# Mutating an antibody against a TUG ubiquitin-like domain-containing protein

Target, from Onchocercidae: MNSVTVICPNSRRCVVKVTPSTQLRKILEEACLKQGFDISTHHLKHQNHTLDLALPFRLTGLPNNATVEMVQSTNVVGGVPVQIHIALQVCL

Starting antibody Fv (chains H: and L:, each numbered sequentially): VH: EVQLVESGGGLVQPGGSLRLSCATSGFLFDYHWMSWVRQPPGKALEWLGFIKDELDGGTTEYSASVKGRFSISRDNSQSILYLQMNTLRAEDSATYYCARGFSSRGFFKYWGQGTSVTVSS VL: DIVMTQSPSSLAVSAGEKVTMSCKSSQSLFDEDLDQDGLAWYQQKPGQSPKLLIYWASRRQSGVPDRFTGSGSGTDFTLTINGVQAEDLAVYYCKQNDYPYTFGGGTKLELK

Predicted structure:
Amino acid sequence: MNSVTVICPNSRRCVVKVTPSTQLRKILEEACLKQGFDISTHHLKHQNHTLDLALPFRLTGLPNNATVEMVQSTNVVGGVPVQIHIALQVCL
Amino acid sequence: EVQLVESGGGLVQPGGSLRLSCATSGFLFDYHWMSWVRQPPGKALEWLGFIKDELDGGTTEYSASVKGRFSISRDNSQSILYLQMNTLRAEDSATYYCARGFSSRGFFKYWGQGTSVTVSS
Amino acid sequence: DIVMTQSPSSLAVSAGEKVTMSCKSSQSLFDEDLDQDGLAWYQQKPGQSPKLLIYWASRRQSGVPDRFTGSGSGTDFTLTINGVQAEDLAVYYCKQNDYPYTFGGGTKLELK
């Protein structure tokens, strides 16, 4: 049984069972449902890369039992959320 | 900003039909289940049914009180939810809301302002 | 269908008092797949649409004041308002979240 662990903005972890055909959107959907986040304003990233929610798991290149992050989206382009990953660093 | 705006309410005779619309904006409508909920004047809320998103098959489910008389549909290209009400009865008089959860299913975070339906001779 | 029974049907209290209202379901609301009870509380102020207060029985929705507390499990659930304020005048509905969704009859809160 494969799974993906989603780290939510509240630091809680949500383990989502997946199959090779599971769309990433369903992973985000379940994590949002469990933790009370609005799916319309959130997206997934892995190792600083925004994940395409339309992809099935088998096409993402994610390892089995991967950990991904749920982050709040700051922009929407063409009616599809566009994740902007901003690493907040103290660079003064 | 998520917005849901119902329209199409009004006065209709018993046995008549009416179609309600819920115009949506501020979110990716295609990714969301949508529900209809009604409230007769001075009475409790009643969930009527939902329509799933395309990934979940786009199918509908209804409460027993309206099954066979009401049908829910969606136009994803226009981001509009519909409620077709047939064979209307006096007990169908209510304020009708569309609602959306924060994810799938029915924890309804977003509600429209409602549209009033009166079924009277 | 799961029957949701709320009590009392109405109550009146003074500002600052603690209010407790009950919601009971005809069968367990525990969702084994999601490991949580599928129970929500909604607030409806006069002339307004409902507002989600509590989901998964005890989790406050964003922006809901700490004075609102959901508790209970299985078939017995409670909404507590600790220090009622004037703006809390509303009808409170519980709703179970297993299809077909059903609401309770509501508890009307009035301030003296």

All structures and binding effects here come from computation, not measurement.

## H: S to H at position 103

Q: Could this mutation weaken the interaction with the target?

A: Yes, predicted binding falls sharply. In CDR-H3, H:S103 sits against the target's helical C32 and L33 and hydrogen-bonds to its E29 backbone (unprefixed residues are the target's). Histidine yields no reliable pose, suggesting too little room for a ring.

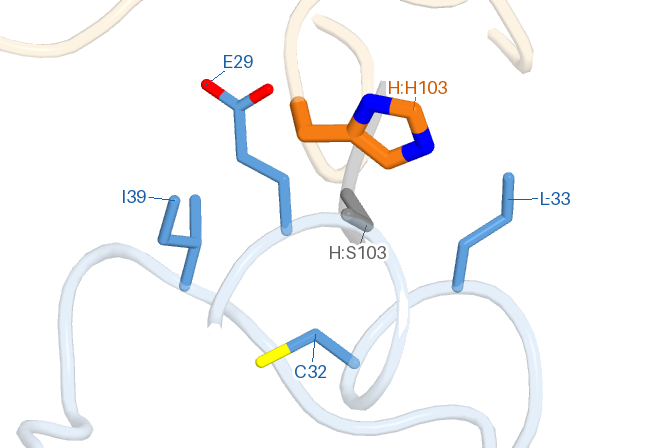
H: S to H at position 103 near E29, C32 and L33, with old side chains gray, new ones orange and target residues blue. Each close-up shows one of several predicted models, with close polar atoms joined by dashes; only those that persist from model to model count as bonds in the text.

## H: S to A at position 103

Q: What is alanine here likely to do to binding?

A: Likely enhance it. H:A103 gives up the E29 hydrogen bond but still nestles against C32 and L33, where a small nonpolar group probably fits better. This design becomes the baseline.

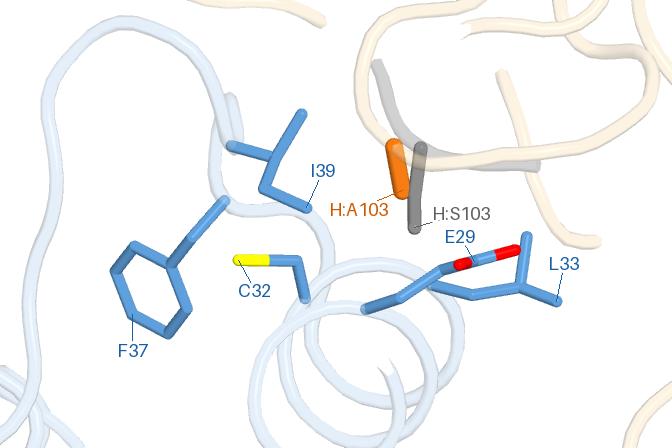
H: S to A at position 103 near C32 and L33.

## H: S to R at position 104

Q: Tighter or looser binding after this mutation?

A: Much looser, by prediction. H:S104 touches and hydrogen-bonds to E29. Arginine could in principle pair with that acid, but no dependable pose emerges, perhaps because of its bulk.

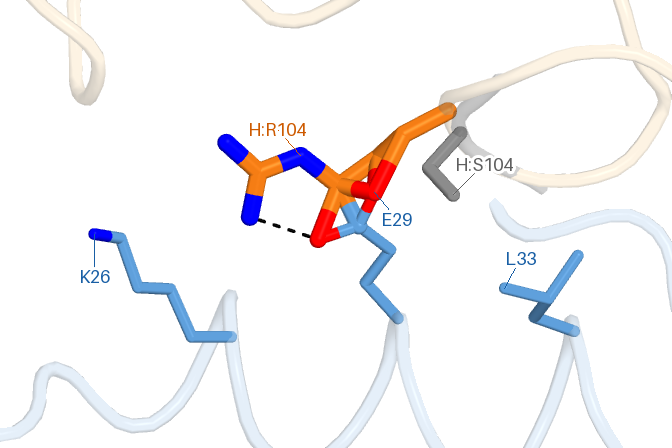
H: S to R at position 104 near K26 and E29.

## H: L to I at position 28, F to P at 102, F to P at 107

Q: Explain briefly how these mutations change binding.

A: They severely erode predicted binding, leaving no credible pose. In the baseline, H:L28 grazes R25, both phenylalanines contact L33, and H:F102 bonds backbone to backbone with I39. Prolines remove the rings and may distort CDR-H3, though no mutation is isolated.

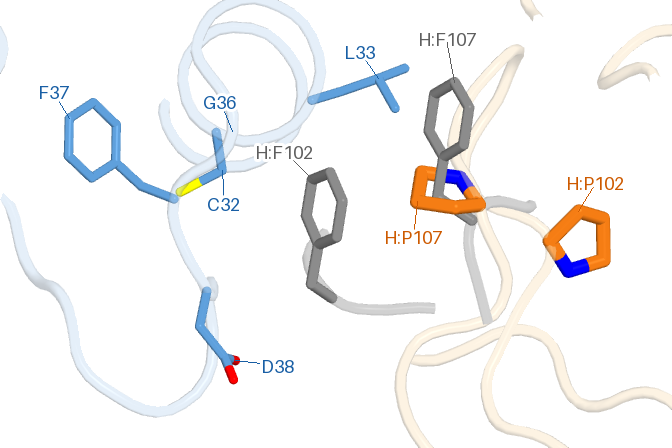
H: F to P at positions 102 and 107, laid onto the baseline pose near L33, G36 and D38.

## H: R to L at position 105

Q: Suppose leucine were present. Would the antibody become a poorer binder?

A: Yes, a far poorer one in the model, with no trustworthy pose. H:R105 rests against L33, which leucine might seem to suit, so the contacts don't explain this loss.

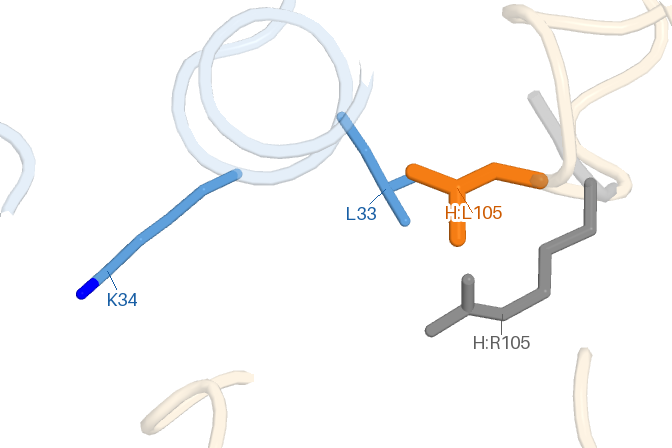
H: R to L at position 105, laid onto the baseline pose near L33 and K34.

## H: F to I at position 27, R to V at 100, A to P at 103

Q: Would these mutations help or hurt the interaction?

A: Hurt it greatly, the model predicts, and the pose becomes uncertain. H:F27 only brushes S40, but H:R100 hydrogen-bonds to it and forms a salt bridge with D38. Valine can do neither, and proline may strain the loop beside C32.

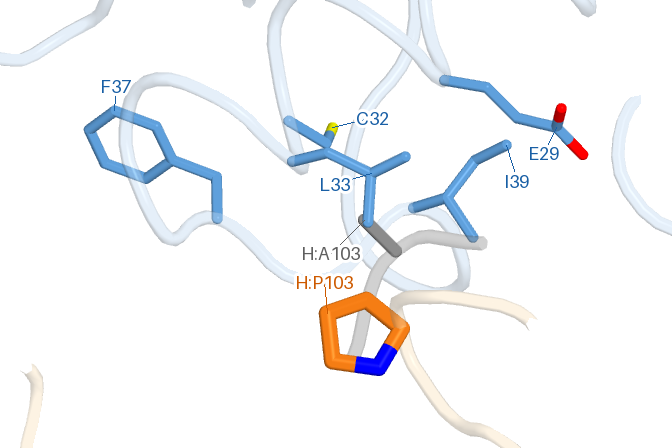
H: A to P at position 103 near C32 and L33.

## H: F to Y at position 27, R to Y at 100, A to L at 103

Q: Could these mutations weaken the interaction?

A: Yes, they likely weaken it greatly; no reliable pose appears. H:Y100 lacks the charge to pair with D38, and H:L103 may crowd C32 and L33. The causes cannot be separated.

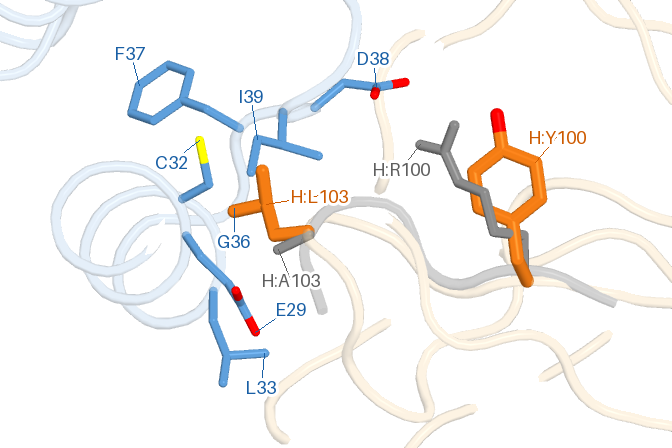
H: A to L at position 103 and R to Y at 100, laid onto the baseline pose near C32, L33 and D38.

## H: F to L at position 102

Q: What is leucine here likely to do to binding?

A: Likely diminish it sharply. H:L102 touches the G36–D38 loop but loses phenylalanine's L33 contact and backbone bond to I39. The flat ring may hold CDR-H3 in register.

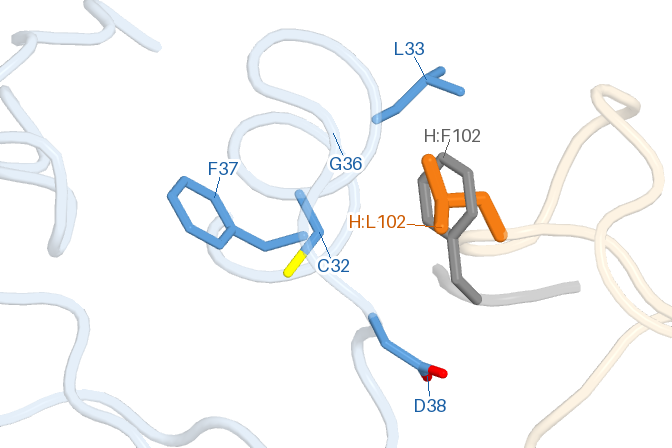
H: F to L at position 102 near L33, G36 and D38.

## H: L to G at position 55, F to Y at 102, F to T at 107

Q: Tighter or looser binding after these mutations?

A: Far looser in prediction, without a dependable pose. Glycine removes the CDR-H2 side chain lying on Q23, R25 and K26, threonine offers L33 less surface, and tyrosine adds a hydroxyl. Any could contribute.

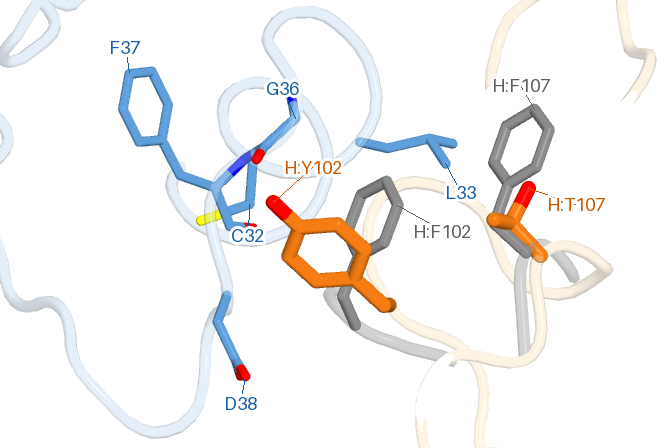
H: F to Y at position 102 and F to T at 107, laid onto the baseline pose near L33 and G36.

## L: R to E at position 59

Q: Explain briefly how this mutation changes binding.

A: It erodes predicted binding. In CDR-L2, L:R59 lies near the like-charged R12 but hydrogen-bonds to the K34 backbone. Glutamate makes no lasting contact, so that bond apparently outweighs the repulsion.

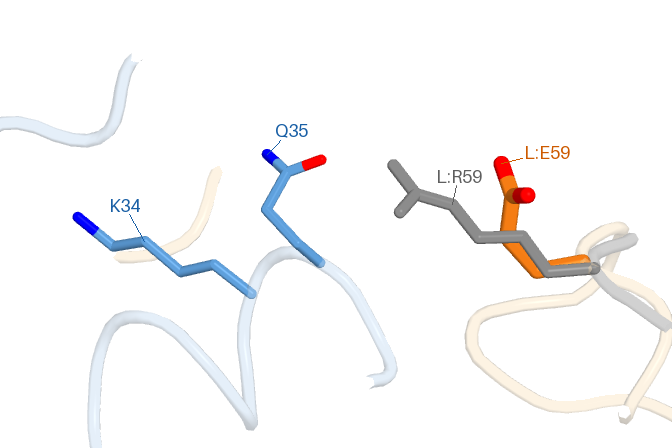
L: R to E at position 59 near K34 and Q35.

## L: L to N at position 34

Q: Suppose asparagine were present. Would the antibody become a poorer binder?

A: No, a better one is expected. In CDR-L1, L:L34 presses on L33, whereas L:N34 only skims L33 and K34. The contacts don't account for the gain, but this design becomes the baseline.

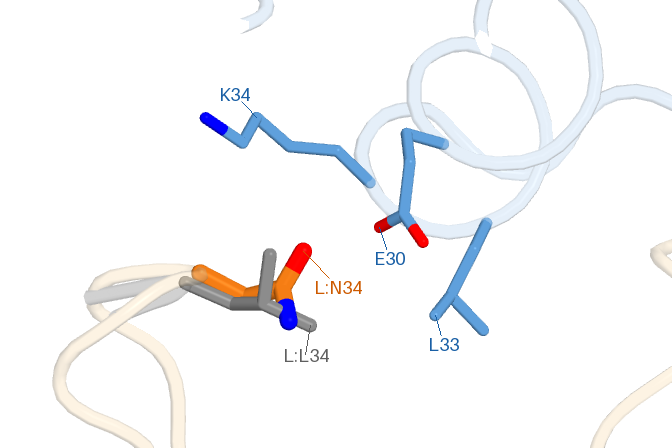
L: L to N at position 34 near L33 and K34.

## H: L to R at position 28, F to Y at 102; L: Y to N at position 55

Q: Would these mutations help or hurt the interaction?

A: Hurt, by prediction. H:Y102 keeps its contacts and adds a hydrogen bond to the L33 backbone. However, H:R28 loosens from V80, framework L:N55 barely reaches G36, and L:R59 shifts its backbone bond from K34 to Q35. Lost packing may outweigh the additions.

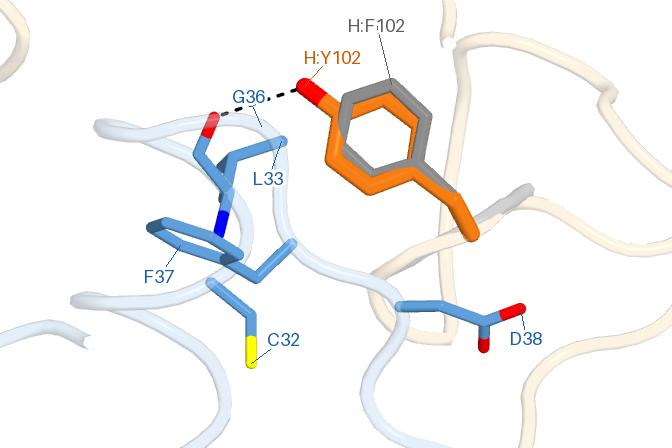
H: F to Y at position 102 near L33, G36 and D38.

## H: L to P at position 28, L to A at 55, D to F at 56

Q: Could these mutations weaken the interaction?

A: Yes, predicted binding drops steeply. H:P28 trades V80 for S40 and G79, and H:A55 hardly reaches Q23 and K26. H:F56 lies against K26 and E29, probably a poor substitute for aspartate's salt bridge to K26.

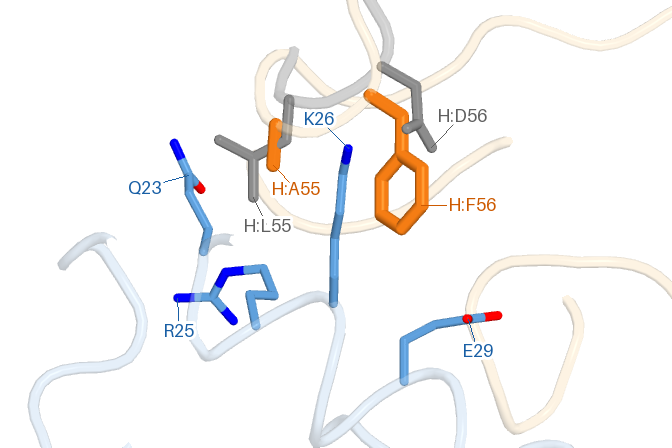
H: L to A at position 55 and D to F at 56 near Q23, K26 and E29.

## H: D to K at position 53, L to I at 55, S to F at 104

Q: What are these mutations likely to do to binding?

A: Likely diminish it greatly, with no credible pose. Lysine replaces H:D53's salt bridge to K26 with a like charge, isoleucine reshapes the neighbouring packing, and H:F104 cannot keep serine's hydrogen bond to E29. Their separate effects are unknown.

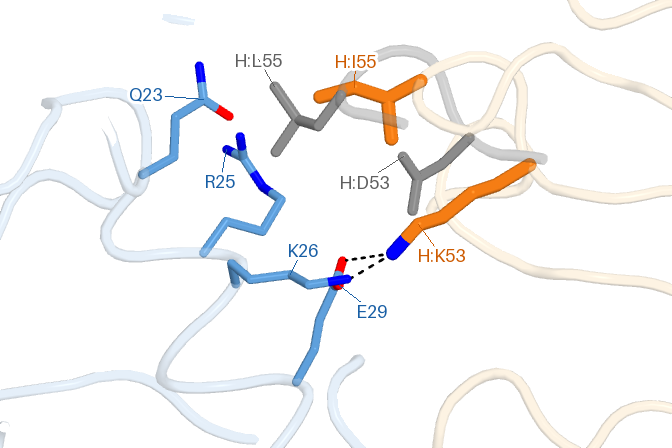
H: D to K at position 53 and L to I at 55 near R25 and K26.

## H: A to S at position 103

Q: Tighter or looser binding after this mutation?

A: Looser, the model says. Serine regains its bond to the E29 backbone, but that may not repay the cost of burying a hydroxyl against C32 and L33.

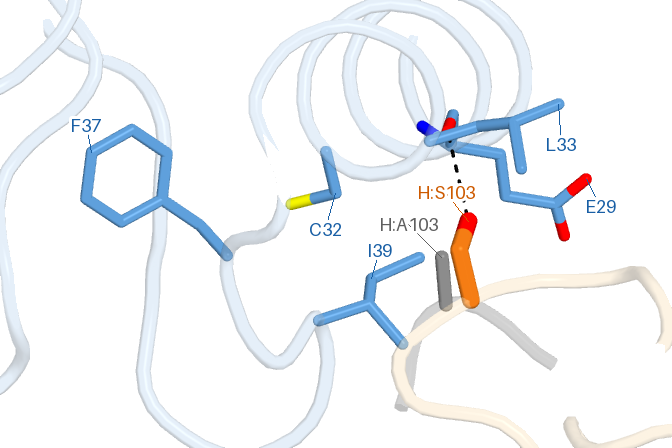
H: A to S at position 103 near E29, C32 and L33.

## H: F to M at position 27, Y to W at 31, G to E at 58

Q: Explain briefly how these mutations change binding.

A: They boost predicted binding, making this design the baseline. In CDR-H1, H:Y31 contacts R25; the larger H:W31 also reaches L53 and A54 and hydrogen-bonds to R25 through its own backbone. H:D53 gains a salt bridge to R25. H:M27 and H:E58 make no lasting contact, so tryptophan is a plausible but unproven cause.

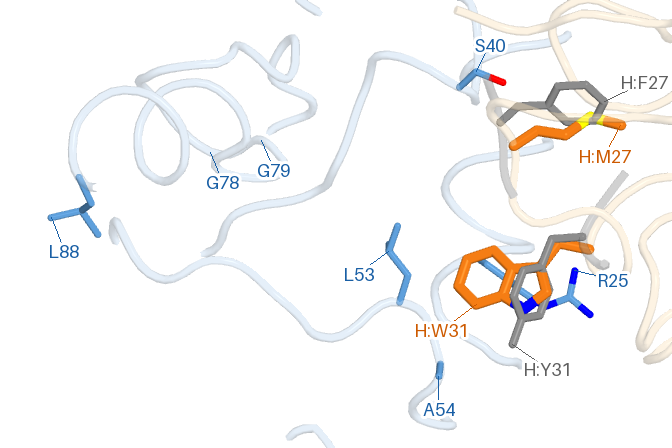
H: Y to W at position 31 and F to M at 27 near R25, S40, L53 and A54.

## H: M to F at position 27, D to S at 53, F to L at 102

Q: Suppose these mutations were present. Would the antibody become a poorer binder?

A: Yes, a poorer one is predicted. H:F27 merely brushes S40, H:S53 forfeits salt bridges to R25 and K26, and H:L102 loses D38 and the I39 backbone bond. These losses probably outweigh new H:L28 contacts with S40 and V80.

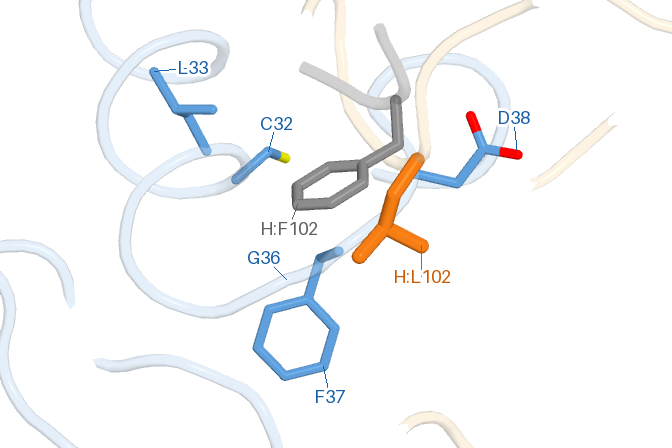
H: F to L at position 102 near G36 and D38.

## H: F to H at position 102

Q: Would this mutation help or hurt the interaction?

A: It is expected to hurt. H:H102 keeps the I39 bond, touches L33 and hydrogen-bonds to the C32 backbone, but loses D38, while H:F107 leaves L33. A nonpolar ring seems to suit this site better.

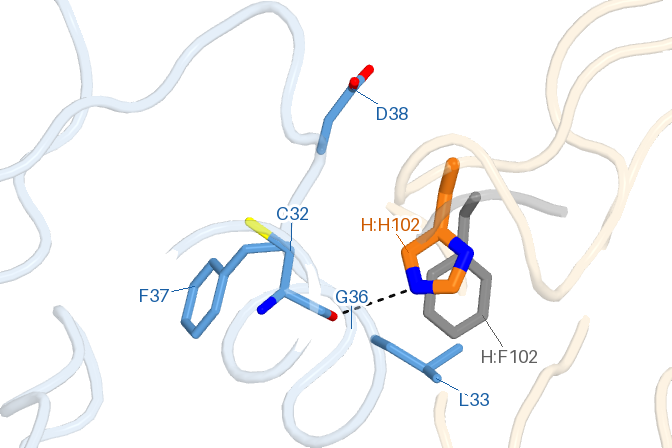
H: F to H at position 102 near C32, L33 and G36.

## The best design overall

It carries H:M27, H:W31, H:E58, H:A103 and L:N34, with a confidently modelled interface and far better predicted binding than the start.

Final sequence: VH: EVQLVESGGGLVQPGGSLRLSCATSGMLFDWHWMSWVRQPPGKALEWLGFIKDELDGETTEYSASVKGRFSISRDNSQSILYLQMNTLRAEDSATYYCARGFASRGFFKYWGQGTSVTVSS VL: DIVMTQSPSSLAVSAGEKVTMSCKSSQSLFDEDNDQDGLAWYQQKPGQSPKLLIYWASRRQSGVPDRFTGSGSGTDFTLTINGVQAEDLAVYYCKQNDYPYTFGGGTKLELK

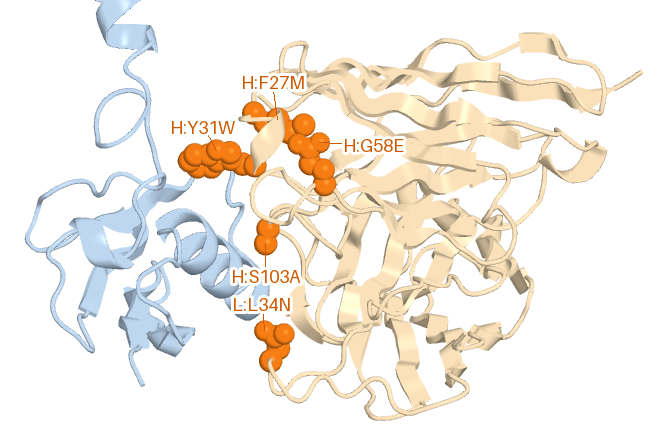
The final complex, with the target pale blue, the antibody pale orange and mutated side chains as orange spheres.

## What this target wants

The predictions favor a close CDR-H3 fit over the target's helix and following loop: tiny, nonpolar H:A103 against C32 and L33, small H:S104 at E29, and aromatic H:F102 by G36 and the I39 backbone. H:F107 and L:W56 cover L33.

They also favor complementary charge, with H:R100 and H:K109 at D38, and H:D53 and H:D56 at the basic R25–K26 patch. H:L55 and H:W31 add broad packing there, while L:R59 hydrogen-bonds to the K34 backbone and polar L:N34 is preferred to leucine.

They disfavor bulk at H:103 or H:104, leucine at H:102 or H:105, histidine at H:102 and glutamate at L:59. CDR-H3 prolines and lost salt bridges also look risky, though those appear only alongside other mutations.